Client: The target is a regulatory protein from Enterobacterales: MSNFSSILRDVGFINVAAATKRTVRQIYKWEKNNTLPRSDFTGETRFALSIARASCGKYSEDEVLQSAMLGRTIQKEL

The starting nanobody is: QVQLQESGGGLVQPGGSLRLSCAASGFTFSTYNMSWVRQAPEKGLEWVSTILANRPGPYYKDSVKGRFTVSRDNAKNTLYLQMNSLKPEDAAQYYCARDSFYDDSSGKLLLVLRGQGTQVTVSS

A model of the two together, with the target as the first chain:
């Protein structure tokens, strides 16, 4: 099953970095965390769209964002 | 002072429906992304759905897509989850969550649950 980290590896870190205007090191950080920055979930940035476009139709923006939401940490507060 | 209170759970037969509510107070509800998560007995927390404040498209875990619908009423500070075609595997304690402040140096987003949850039981 494709998770966000595997989508990044499939598209290729160099391609993702170019499409999102970020460094390859920043893409490794996203891959390690299995999620996107908070700004993509608030709409301040559209990295999921850029990744989708770099995939040449293999993934949609919604699929990329969906996979990143699954990578988010859940914590029950006492 | 943030408060979230879930309600609407109950016992249903497979194929049945329930509508969960989450009453929110203590923050500006309309500006926050909101999520539903669930926990079955002796299992970890599982993300179910997220509705964004400023972007189109709610998002769903694959196993509930097409059966569950998340919605919000900003005038009433209430989050909803309409659950149709319920299955035994949907039985769990359901919680709503506000997107929390990011406090993890690993770069991950955190969803913090504040409410007591509401129990959904699906009897076979």
């Amino acid at each position: 099953m494709s998770n966000f980290s595997s989508i990044l590896r499939d598209v290729g870190f160099i391609n993702v970095a170019a499409a999102t205007k970020r460094t390859v090191r920043q893409i490794y950080k996203w891959e390690k965390n299995n999620t996107l920055p908070r700004s993509d979930f608030t709409g301040e940035t559209r990295f999921a769209l850029s990744i989708a476009r770099a995939s040449c139709g293999k993934y949609s923006e919604d699929e990329v964002l969906q996979s990143a939401m699954l990578g988010r940490t859940i914590q029950k507060e006492l | 002072q943030v408060q979230l209170q879930e309600s609407g759970g109950g016992l249903v037969q497979p194929g049945g429906s329930l509508r969960l509510s989450c009453a929110a107070s203590g923050f500006t509800f309309s500006t926050y992304n909101m999520s539903w998560v669930r926990q079955a007995p002796e299992k970890g927390l599982e993300w179910v759905s997220t509705i964004l404040a400023n972007r189109p498209g709610p998002y769903y875990k694959d196993s509930v897509k097409g059966r569950f619908t998340v919605s919000r009423d900003n005038a009433k500070n209430t989050l909803y989850l309409q659950m149709n075609s319920l299955k035994p595997e949907d039985a769990a304690q359901y919680y709503c969550a506000r997107d929390s402040f990011y406090d993890d140096s690993s770069g991950k987003l955190l969803l913090v649950l504040r409410g007591q949850g509401t129990q959904v039981t699906v009897s076979s």

Consultant: Every structure and outcome here comes from comparing computed predictions, and none is measured.

Client: The first step is V112D, numbering each chain sequentially. The binder's V112, in CDR3, rests against target E77. What does the mutation do to the interaction?

Consultant: It is predicted to loosen it, and no reliable pose emerges. Aspartate would put a negative charge beside E77, so repulsion is a plausible cause.

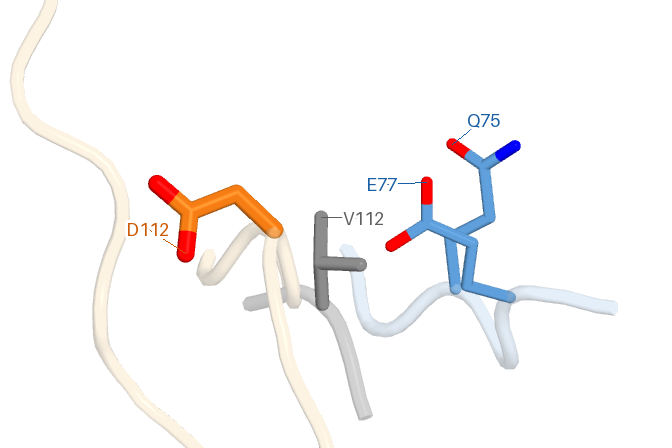
V112D overlaid on the earlier pose near target Q75 and E77, with the old side chain gray, the new one orange and target residues blue. Dashes in these pictures mark polar contacts in a single prediction; some don't hold up in repeat predictions, and the text doesn't count them.

Client: D99 in CDR3 forms a salt bridge with target R72. Would D99P be preferred over the incumbent, our best design so far?

Consultant: No, the incumbent is predicted to bind far better. The variant's placement is uncertain, but proline cannot make that bridge and may also distort the loop.

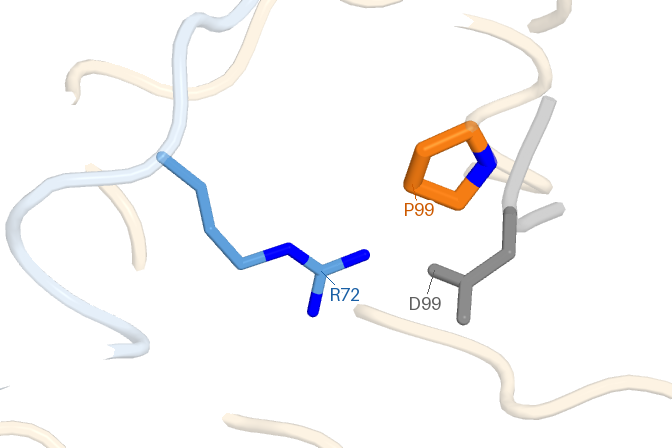
D99P overlaid on the earlier pose, beside target R72.

Client: The binder's L111 lies against target I74 and shares a backbone hydrogen bond with Q75. If we make L111R, do we lose affinity?

Consultant: Yes, predicted affinity falls sharply, with no dependable pose. A charged side chain is probably a poor partner for the hydrophobic I74.

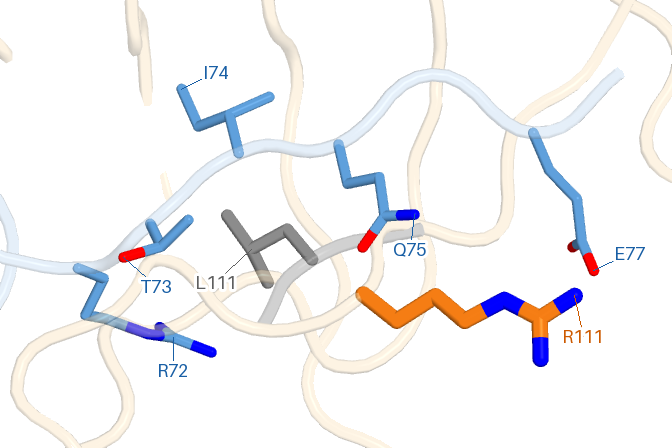
L111R overlaid on the earlier pose, near target I74, Q75 and E77.

Client: Y59 in CDR2 hydrogen-bonds to target D62 and touches L65, Q66 and M69. What does Y59V do?

Consultant: It loosens the modelled interaction. The new contacts are unclear, but valine lacks the hydroxyl and is probably too short to cover that helical surface.

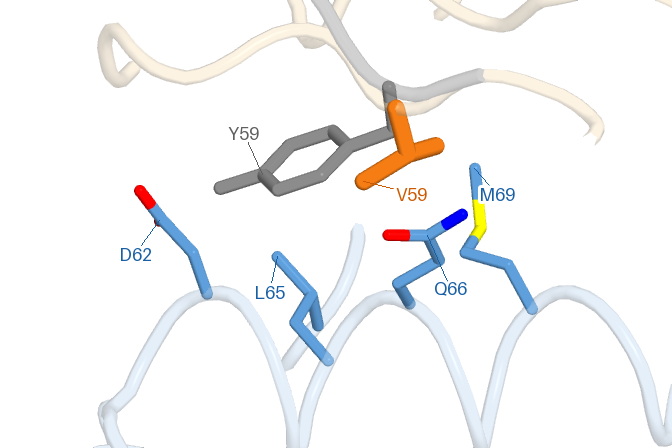
Y59V with target D62, L65, Q66 and M69.

Client: G107 in CDR3 only grazes target N33 and T35. Would G107A be preferred?

Consultant: No, neither is predicted to bind better, so glycine stays. Alanine meets target F41, while binder L109 gains a backbone hydrogen bond with target Q75 and binder L110 reaches target E77. A methyl group seems to fit, but the added contacts bring no clear advantage.

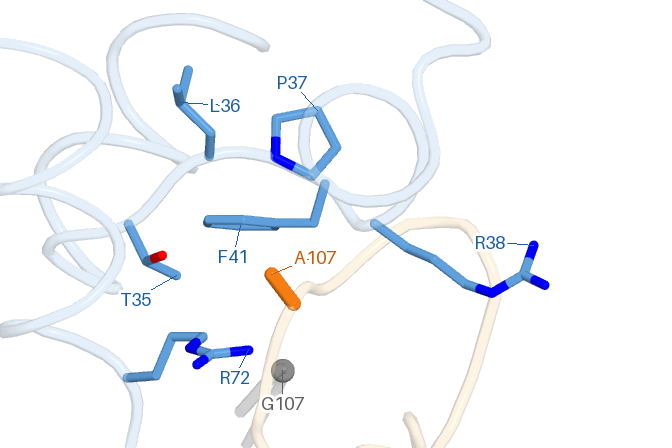
G107A near target T35, F41 and R72, with the old binder overlaid on the new pose.

Client: L52 in CDR2 sits against target M69. Does L52I cost affinity?

Consultant: Yes, computed affinity falls, and the variant cannot be placed reliably. Both residues are hydrophobic and equal in size, so shape may matter: isoleucine branches closer to the backbone.

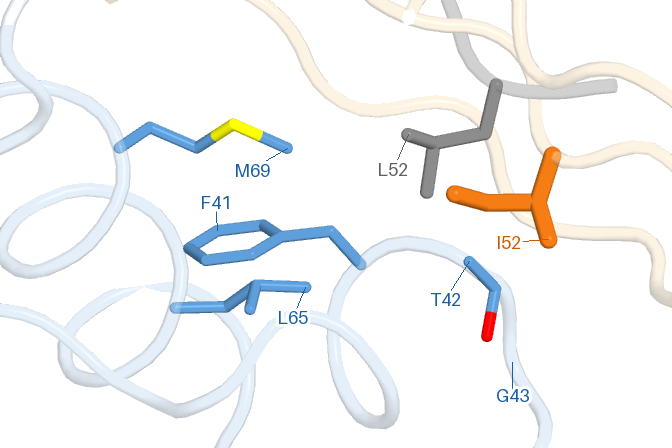
L52I with target F41, L65 and M69.

Client: The binder's K108 touches target N33. How does K108Y affect the interaction?

Consultant: The predicted interaction holds, and the incumbent stays. Tyrosine lies against target T73 and Q75 instead, apparently an even trade.

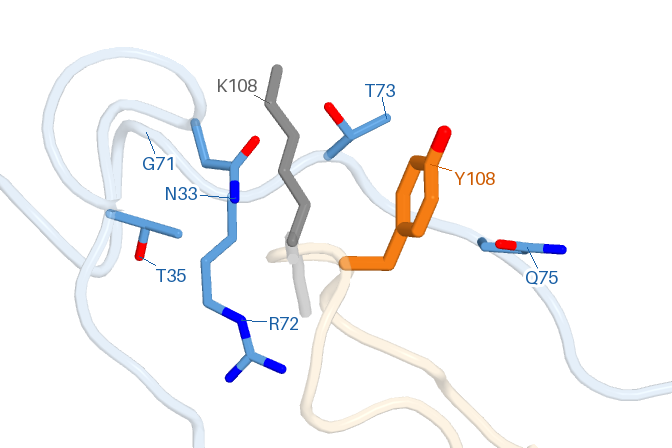
K108Y with target N33, T73 and Q75.

Client: Back to binder D99 and its salt bridge with target R72. Would D99E be preferred?

Consultant: Yes, it is predicted to bind far better and becomes the incumbent. Glutamate bridges both target R38 and R72, probably because its extra methylene carries the charge within reach of both. Elsewhere, binder S100 gains a hydrogen bond to target E77, binder D103 meets R38, and binder L109 pairs its backbone with target Q75.

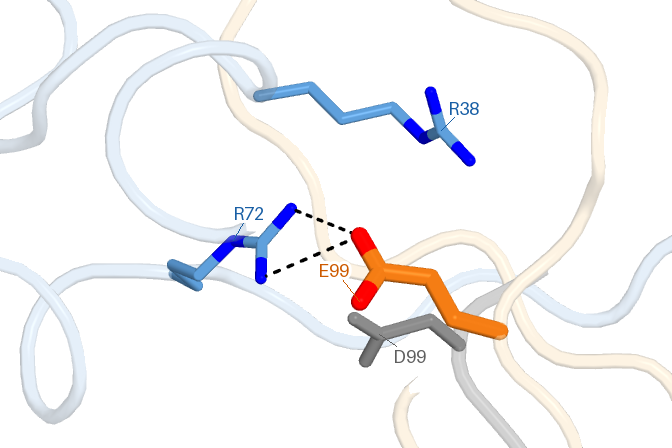
D99E with target R38 and R72.

Client: In this incumbent, binder G107 makes a backbone hydrogen bond to target R72. If we make G107D, do we lose affinity?

Consultant: Yes, predicted affinity drops steeply. Aspartate touches target N33 and forms a backbone hydrogen bond with T73, but binder Y59 loses target M69 and binder D103 loses target R38. Since alanine is tolerated in the starting design, aspartate's charge or greater bulk may be unsettling the loop.

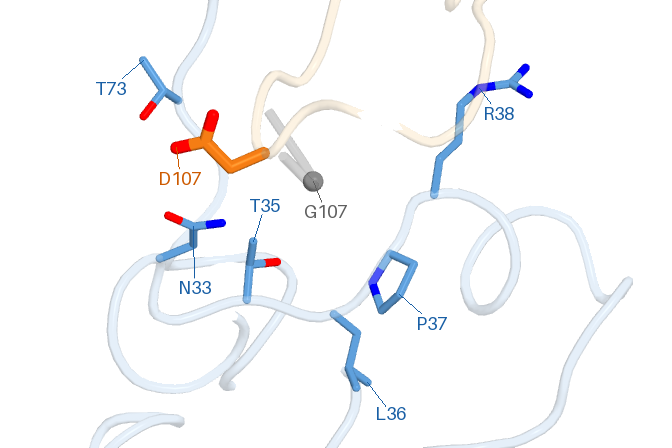
G107D with target N33, R38 and T73.

Client: The binder's L110 leans on target Q75. What does L110N do?

Consultant: Nothing notable in the prediction, so leucine is kept. Asparagine only brushes Q75, which suggests that this side-chain contact contributes little.

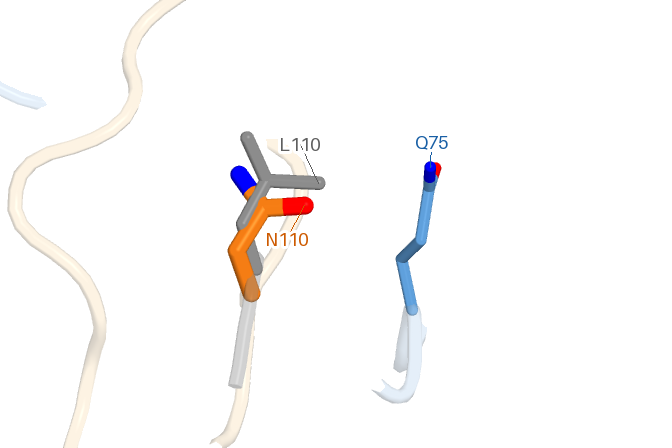
L110N beside target Q75.

Client: P56 in CDR2 has no consistent contact with the target. Would P56G be preferred over the incumbent?

Consultant: Yes, it is expected to bind better, and it is carried forward with D99E. Glycine makes no lasting contact either, and neighbouring binder R55 stops touching target T42 and G43. The contacts don't explain the gain, though a more flexible backbone might let the loop settle.

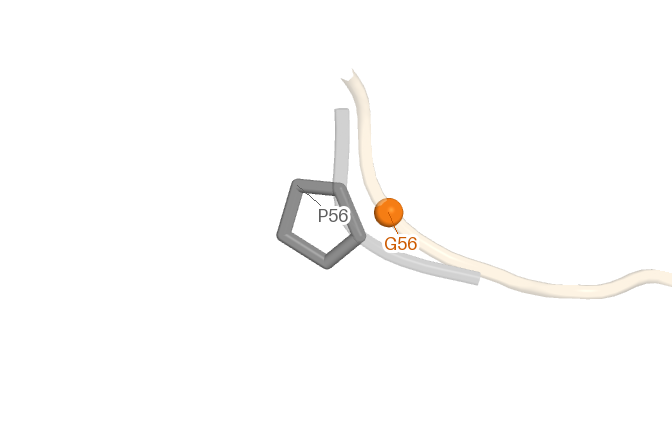
P56G, with no target residue close enough to be drawn.

Client: The binder's R55 forms salt bridges with target D40 and E61, hydrogen-bonds to the D40 backbone and touches L65, though it lies near the positive R46. Do we lose affinity with R55K?

Consultant: Yes, the predicted loss is large. Lysine holds no steady contact. Binder N54 and Y102 find new partners, but binder E99, S100 and D103 all lose interactions with target R38. Charge alone seems insufficient; arginine's broad guanidinium group can probably engage several partners in a way lysine cannot.

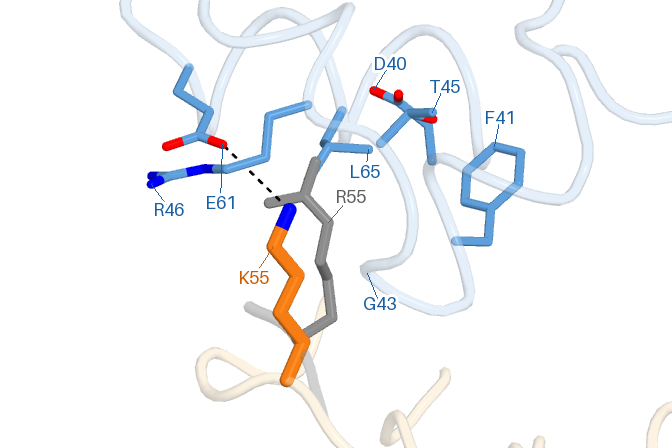
R55K with target D40, R46, E61 and L65.

Client: The binder's S100 hydrogen-bonds to target E77 and, through its backbone, to R38. What does S100Y do to the interaction?

Consultant: It is predicted to loosen it greatly, leaving no trustworthy pose. The ring is probably too bulky for a spot where serine's small hydroxyl fits.

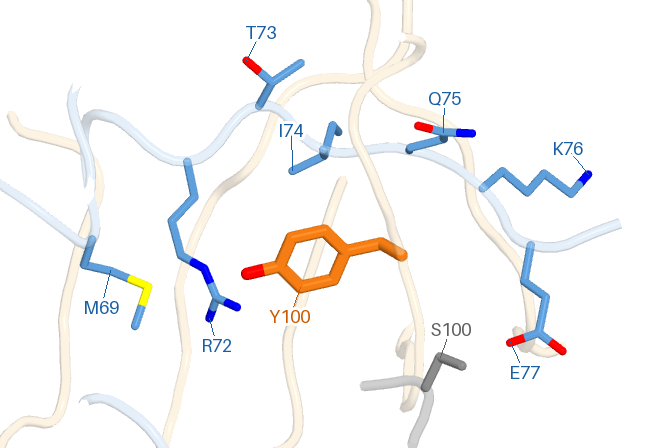
S100Y overlaid on the earlier pose, near target R72, I74 and E77.

Client: F101 in CDR3 makes only glancing contact with target R38. Would F101E be preferred?

Consultant: Yes, modelled binding improves, so it joins D99E and P56G in the incumbent. Glutamate also only skims R38, and binder Y60 loses its backbone hydrogen bond to target Q66. No new contact accounts for the result, although longer-range attraction to the arginine may help.

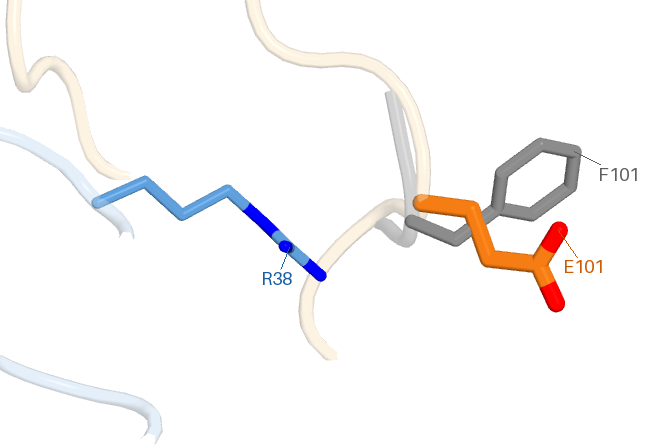
F101E beside target R38.

Client: The binder's E99 bridges target R38 and R72. If we go back to aspartate with E99D, do we lose affinity?

Consultant: Yes, computed affinity falls a long way, so E99 stays. Aspartate bridges only R72, and the pose shifts. Binder V37, T50 and Y59 gain contacts, but binder W47 loses target I74, and binder R55 loses its bridge to target D40 and its contact with L65. This again suggests that glutamate's reach helps seat the whole interface.

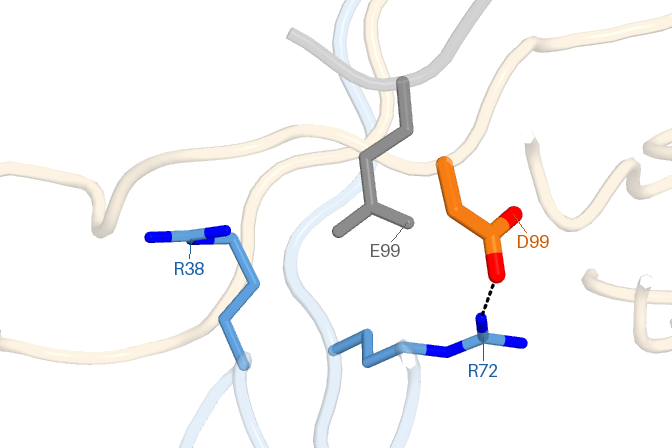
E99D with target R38 and R72.

Client: The binder's L111 rests on target I74 and now pairs its backbone with both Q75 and E77. What does L111K do?

Consultant: It greatly weakens the predicted interaction, and no convincing pose is found. As with arginine, the likely problem is a charge where I74 needs a hydrophobic neighbour, which may also disturb the backbone pairing.

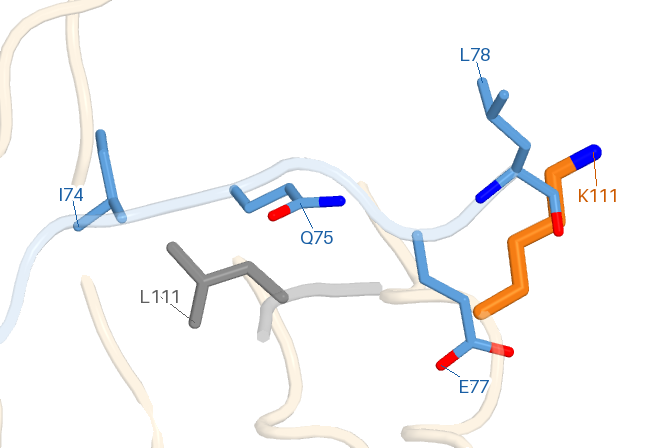
L111K overlaid on the earlier pose, near target I74, Q75 and E77.

Client: Which design comes out best overall?

Consultant: The one carrying P56G, D99E and F101E. Its modelled interface is confident, and it is predicted to bind far better than the start. Its sequence is: QVQLQESGGGLVQPGGSLRLSCAASGFTFSTYNMSWVRQAPEKGLEWVSTILANRGGPYYKDSVKGRFTVSRDNAKNTLYLQMNSLKPEDAAQYYCARESEYDDSSGKLLLVLRGQGTQVTVSS

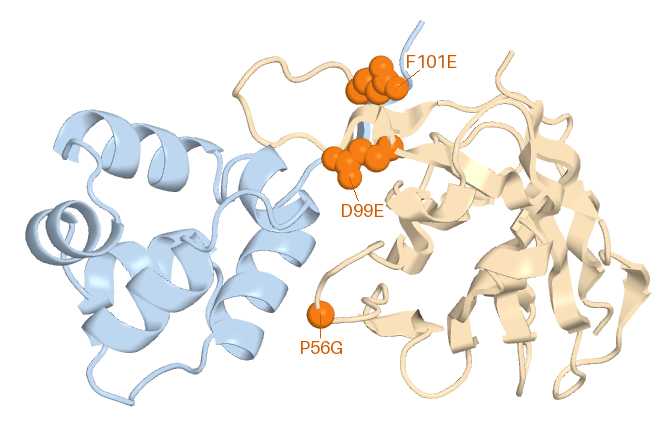
The final complex, with the target pale blue, the binder pale orange and the mutated residues G56, E99 and E101 as orange spheres.

Client: So what does this target want from a binder?

Consultant: The predictions favor two charged anchors with particular shapes. One is glutamate at binder position 99, long enough to bridge target R38 and R72. The other is arginine at 55, engaging target D40 and E61. Even swaps that keep the charge, to aspartate and lysine respectively, fare far worse.

They also favor a CDR3 whose backbone, at L109 and L111, pairs with the target's strand around Q75, while L111 covers target I74. Along the target's helix around M69, CDR2 does better with tyrosine than valine at 59, and with leucine than isoleucine at 52. The small, hydrogen-bonding serine suits position 100. Glycine at 56 and glutamate at 101 are favored for less certain reasons, while 108 and 110 each tolerate the one substitution tried.

On the binder, the predictions argue against positive charge at 111, aspartate at 107 or 112, proline at 99 and a bulky ring at 100.